Substitutions in a minibinder against a DUF1844 domain-containing protein

The binder covered two helical stretches of the target and the loop that follows the first, a surface of aliphatic side chains, prolines and threonines bordered by mostly acidic residues. The target was a DUF1844 domain-containing protein from a Deltaproteobacteria bacterium.

Target sequence: MPEAEASPASNDTQAQPQETQAFKAFSQGREAAPEITFSTFVVGLSTQALVHLGELPDPHTNQPAADLSAAQQLIDIIAMLEQKTRGNLDRDEQTMLEAILFELRMKYVERARH

Starting minibinder, 82 residues: MEELSKSELLEMIIEAFMTFLRIILKALKFKKDDDDDDDDDLDSIVEALKEEFAGYAKQVLPDVDEDELKEIFEEEYEELRA

Folding the sequences together gives this model.
Amino acid sequence: MPEAEASPASNDTQAQPQETQAFKAFSQGREAAPEITFSTFVVGLSTQALVHLGELPDPHTNQPAADLSAAQQLIDIIAMLEQKTRGNLDRDEQTMLEAILFELRMKYVERARH
Amino acid sequence: MEELSKSELLEMIIEAFMTFLRIILKALKFKKDDDDDDDDDLDSIVEALKEEFAGYAKQVLPDVDEDELKEIFEEEYEELRA
Repeated sequence: MPEAEASPASNDTQAQPQETQAFKAFSQGREAAPEITFSTFVVGLSTQALVHLGELPDPHTNQPAADLSAAQQLIDIIAMLEQKTRGNLDRDEQTMLEAILFELRMKYVERARH
Repeated sequence: MEELSKSELLEMIIEAFMTFLRIILKALKFKKDDDDDDDDDLDSIVEALKEEFAGYAKQVLPDVDEDELKEIFEEEYEELRA
């Protein structure tokens, strides 16, 4: 059938869905980071927890200094990640996450008892 | 107050690396029965540990030789997995 559309050519000048373009702008405008895997992300959180447990030096002071409140927060974040990611990690990712979480909790208890 | 020496700071970083390495290797070996899953996932996790702890060492000790430190980490990993 011939095009009998009375409407002009679509006035929808959007080339792409708005949410897709917003995501690209948001992600590109944020701090540039190297490619991250789940494992590198968890390792990074764990080292921050170790700093607050006094097991790694604080890079600002070059001294170990425990901050058990901050350590607890990071451990709780890692525990939340474990819960939210159940069933979605490969075996090695899940095993690493559980082992790290267990070790951080044990170190927290040891530090808090002193 | 007295600061930890550069060698003492480096020892802390190496000890923290070794602590995580040992717990991860024990956990993965315990779950890895006769399963022939390749070691690529373990190597990837250990690579992440090496990169993170070497990066921390560089932040604390800007003059540290990162390549030499990563070599130390790799030697420790090879020794533990043997």

The binder's first helix ran from the target loop around L56 and P57 to the target helix carrying M96 and I100. Its second helix returned along target T40, V43 and T47. All structures and changes in binding came from computation, and none was measured. Each mutant was compared with the parent, meaning the best design up to that point.

In silico, E52Y should sharply lower affinity for the target. E52, in the binder's second helix, had rested against target V43 and G44 and hydrogen-bonded to T47. The mutant could not be placed reliably, perhaps because this spot against the target helix depended on glutamate's particular shape and charge.

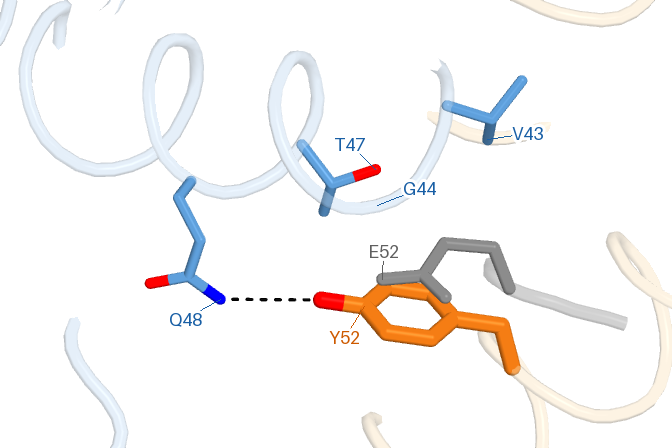
E52Y is shown with the old side chain in gray, the new one in orange, and target V43, G44, T47 and Q48 in blue. These views use one predicted model apiece and draw its polar contacts as dashes; some don't hold up in repeat predictions, and the text doesn't count them.

The M12Y and E52W mutant was predicted to be a much weaker binder than the parent. M12, in the first helix, had nestled among target E55, L56, P57 and P64. No dependable complex emerged, and either aromatic replacement could have been responsible.

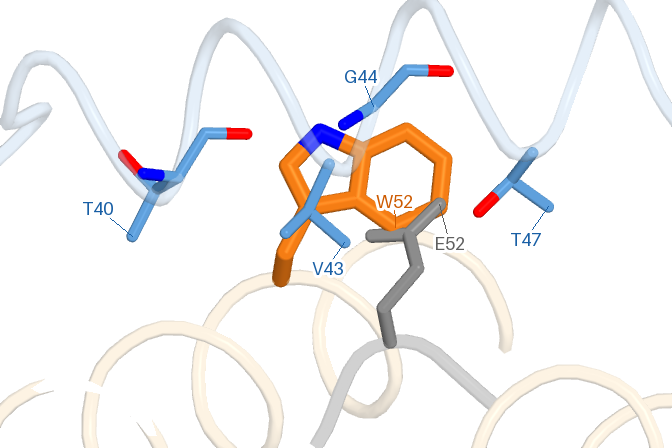
E52W is shown beside target T40, V43, G44 and T47.

With M12R and L28V, the modelled association seemed to deteriorate. The arginine only grazed the target loop, while the valine, farther along the first helix, kept target T95 but lost D92. The binder's N-terminal region also let go of target N62 and Q63, suggesting a looser hold on the whole loop.

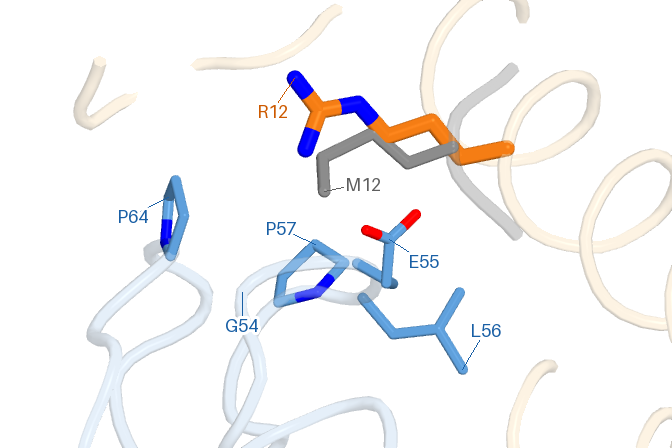
M12R is shown near target E55, L56, P57 and P64.

By computation, L4F with K31E should greatly reduce affinity. Binder L4 had touched target P64 and made a backbone hydrogen bond to Q63, while binder K31 lay against target T95. The mutant's placement was uncertain, leaving the effects of added bulk and reversed charge unresolved.

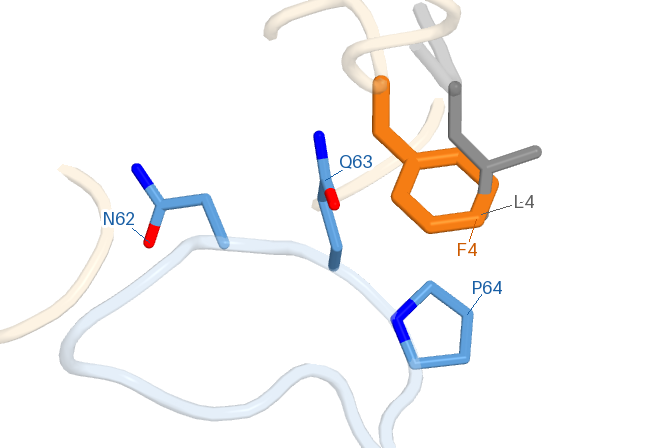
L4F is shown beside target N62, Q63 and P64.

The M12K mutant was a far weaker predicted binder than the parent and had no well-defined position on the target. This lone substitution suggested that the loop around target L56 and P57 suited an uncharged, hydrophobic side chain, since lysine is as flexible as methionine but costly to bury.

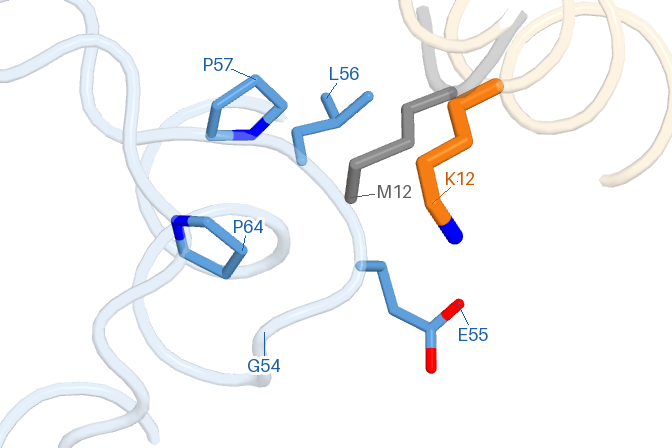
M12K is shown near target E55, L56, P57 and P64.

With S44E, the predicted association improved, and this mutant became the parent. The serine, in the second helix, had made no lasting contact, whereas glutamate reached target T37 and hydrogen-bonded to it. The longer side chain probably helped by extending the edge of the interface.

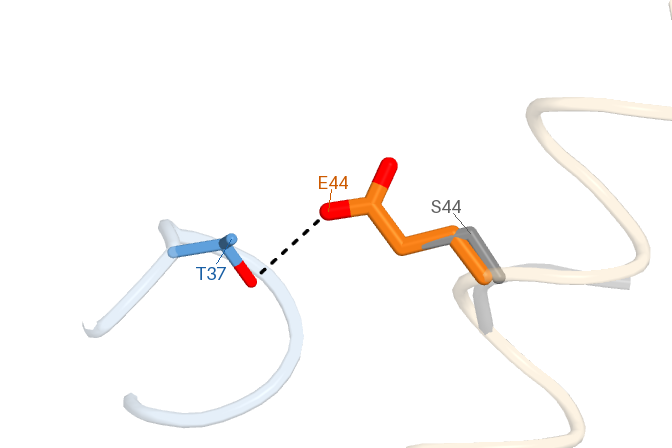
S44E is shown with target T37.

In silico, D41N should leave affinity about the same, and it was not kept. Asparagine preserved the second helix's contact with target D92 and removed a negative charge close to target D90 and D92. That repulsion apparently cost little, possibly because water screened it.

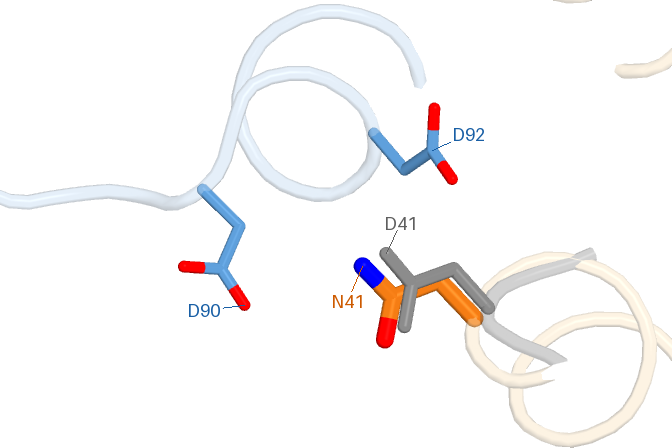
D41N is shown beside target D90 and D92.

The A16Q mutant was computed to bind more weakly than the parent. Alanine in the first helix had touched only target L56, and glutamine added L50 and a hydrogen bond to E55. However, binder I13 lost target P57, and binder E3 and L4 lost target Q63, so the larger residue may have displaced its neighbours.

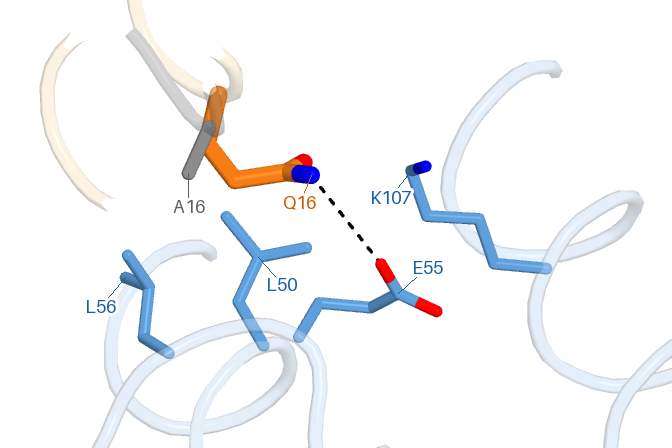
A16Q is shown among target L50, E55, L56 and K107.

With K31Y, the association seemed to weaken in the model. In this parent, binder K31 formed a salt bridge with target E98. Tyrosine lay against target R91 and T95 instead, which apparently did not repay the lost charge pair.

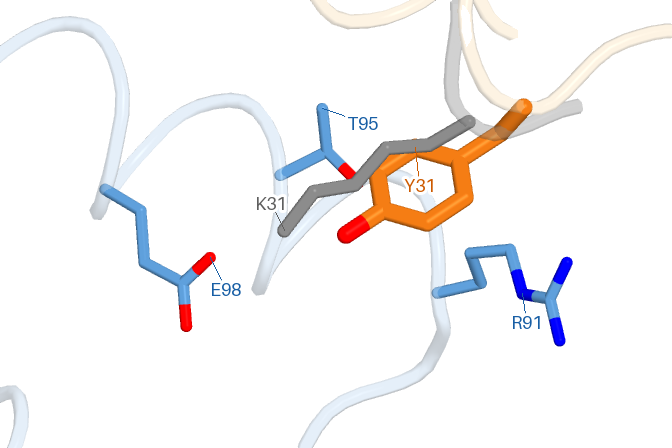
K31Y is shown near target R91, T95 and E98.

According to the prediction, K31R with Y56F should raise affinity, and both were carried forward. Arginine kept the bridge to target E98 and hydrogen-bonded to T95, despite approaching the positive R91. In the second helix, phenylalanine traded a hydrogen bond to the backbone of target P57 for packing against that residue, while retaining V51, L56 and P59. Binder L42 also gained a backbone hydrogen bond to target D92. Neither substitution could be credited alone.

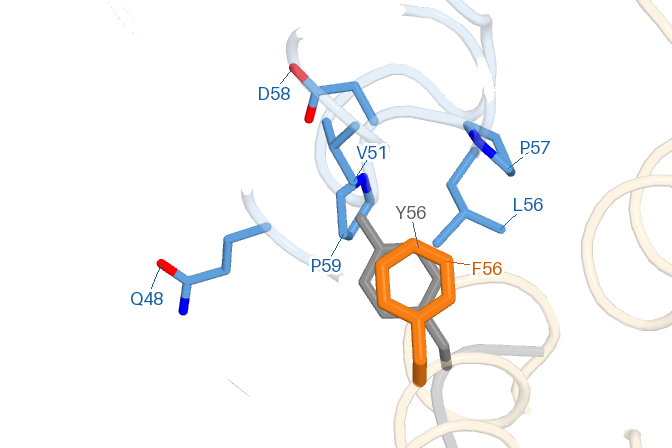
Y56F is shown with target V51, L56, P57 and P59.

The E52Q mutant was expected to bind far more weakly than the parent. Binder E52 had lain against target T40, V43 and G44, and the similarly sized amide gave no trustworthy complex. Charge may have mattered, but the glutamate had no salt bridge to the target, and its contacts did not explain the loss.

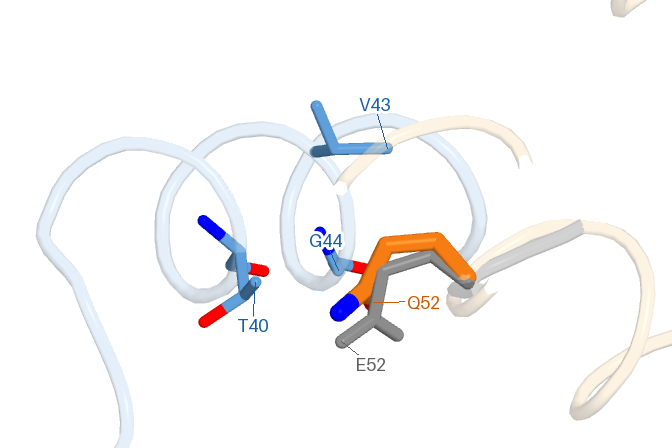
E52Q is overlaid on the parent's pose beside target T40, V43 and G44.

With E2W and F20L, the computed association deteriorated badly, and the binding mode became uncertain. Binder E2 had only brushed target Q63, whereas F20, in the middle of the first helix, had met target S46, L50, E103 and L104. The pair did not reveal which change was at fault.

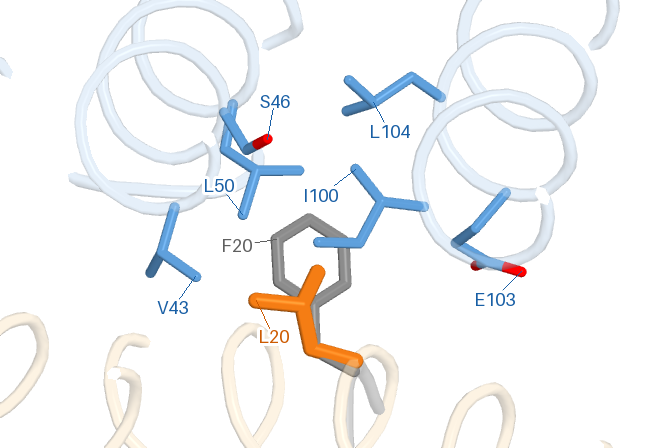
F20L is overlaid on the parent's pose near target S46, L50, E103 and L104.

In silico, E3V with L28V should lower affinity substantially. Binder E3 had made marginal contact with target Q63, and binder L28 had spanned target D92 and T95. No reliable arrangement was found. Valine's shorter reach and poorer fit in helices may have mattered at position 28, though L28V was not tested alone.

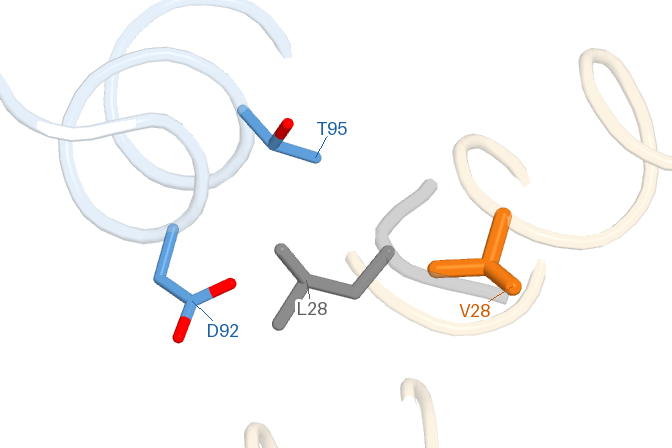
L28V is shown beside target D92 and T95.

The I23T mutant was a much poorer binder than the parent in the prediction, with no settled placement. I23 had extended from the first helix onto target F102 and E103, and the smaller, polar threonine probably offered too little hydrophobic surface.

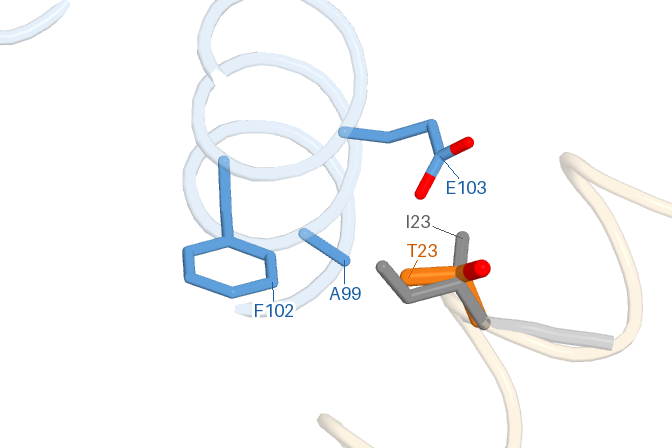
I23T is overlaid on the parent's pose near target A99, F102 and E103.

With M12L and V60P, the modelled association fell off steeply, leaving no credible complex. Both positions had held the target loop, with binder V60 touching target P57 and P59 and making a backbone hydrogen bond to N62. Proline could have distorted the second helix, or branched leucine could have fitted less well than methionine.

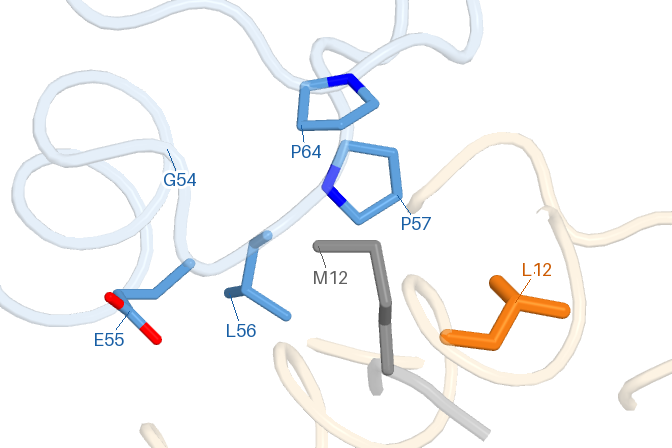
M12L is overlaid on the parent's pose beside target E55, L56, P57 and P64.

By computation, I45H with F56L should cut affinity severely. Histidine in the second helix kept target M96 and hydrogen-bonded to S39 but lost D92, while leucine gave up target V51 and P57. The first helix also lost contacts with target T95, I100 and E103. A new polar bond apparently could not offset the thinner packing.

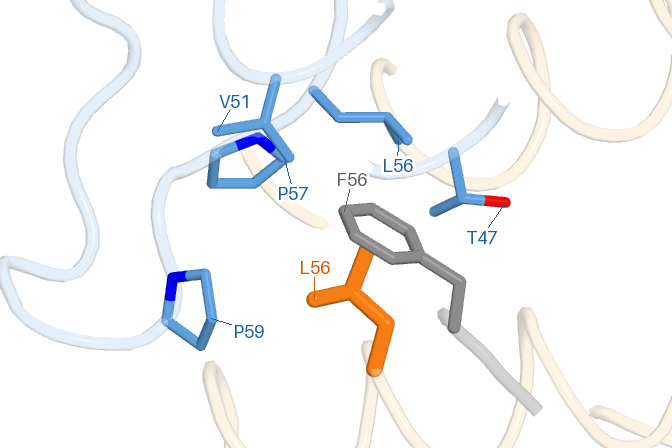
Binder F56L is shown with target V51, L56, P57 and P59.

The E2S and A27Q mutant was computed to be a far weaker binder than the parent. Binder E2 had skimmed target Q63, and binder A27, in the first helix, had sat just within reach of target T95 and A99. The mutant took up no convincing position. Glutamine may have crowded the target helix, but such light contacts could not settle the cause.

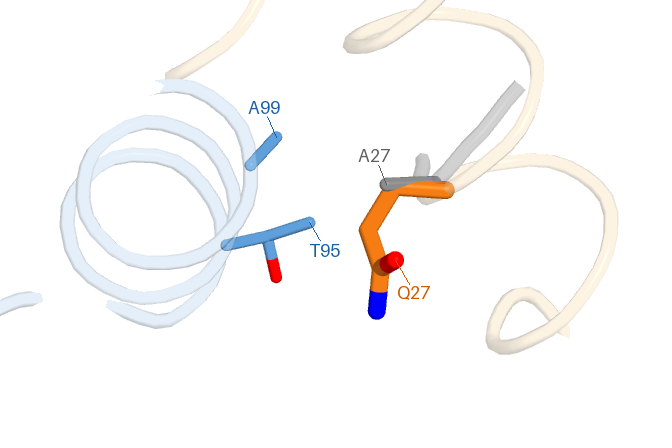
A27Q is overlaid on the parent's pose beside target T95 and A99.

With F20L and L49F, the predicted association improved, and this mutant replaced the parent. Binder L20 kept target E103 and exchanged S46, L50 and L104 for I100, while F49, in the second helix, stayed on target V43. Binder F17 newly reached target T47 and L56, although binder T19 and F53 lost contacts and R31 lost its hydrogen bond to target T95. Since F20L had fared badly alongside E2W, the larger F49 may have compensated for the smaller L20, but neither was isolated.

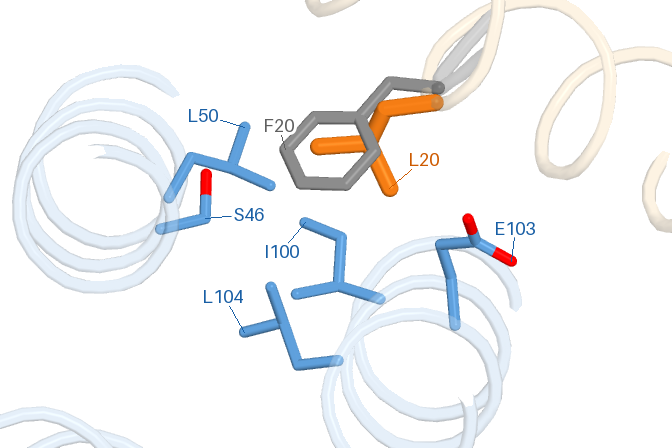
F20L is shown with target S46, L50, I100, E103 and L104.

In silico, E3R with I24V should lower affinity by a wide margin. Binder E3 had scarcely met target Q63, whereas I24, in the first helix, had pressed against target M96 and I100. The complex could not be modelled with confidence. Shortening a side chain on that hydrophobic patch seemed the likelier cause, though the two substitutions were not separated.

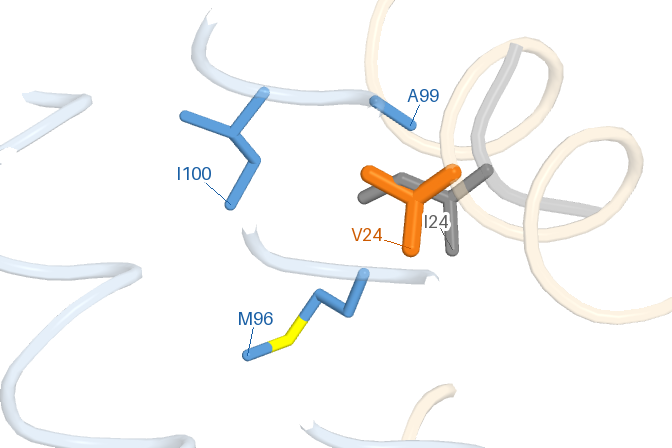
I24V is shown near target M96, A99 and I100.

The best design overall carried F20L, K31R, S44E, L49F and Y56F. It was predicted to bind far better than the starting design, with a confidently modelled interface.

Final sequence: MEELSKSELLEMIIEAFMTLLRIILKALKFRKDDDDDDDDDLDEIVEAFKEEFAGFAKQVLPDVDEDELKEIFEEEYEELRA

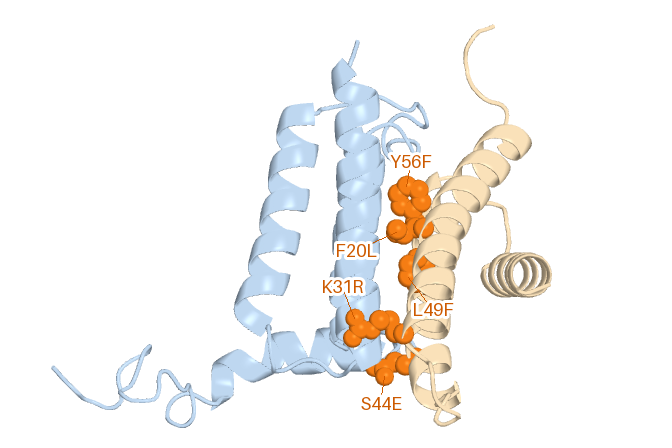
The final complex is shown with the target in pale blue, the binder in pale orange, and the side chains that differ from the start as orange spheres.

The predictions favored a closely fitted, mostly hydrophobic binder face. Binder M12, I13, F56 and V60 held the target loop around L56 and P57, with a small residue preferred at binder position 16. Aliphatic side chains at binder positions 23, 24, 28 and 45 covered the target helix from D92 to E103, and leucine at 20 was favored when paired with phenylalanine at 49. Glutamate was preferred at 52 over every replacement tried. At the rim, the predictions favored a positive residue at 31 and glutamate at 44, although their bonds to target E98 and T37 did not persist in the final model. They argued against charge at binder position 12, a small polar residue at 23 and a ring or amide at 52. Less certainly, since the evidence came from paired substitutions, they also disfavored smaller side chains at 24, 28 and 56 and proline at 60.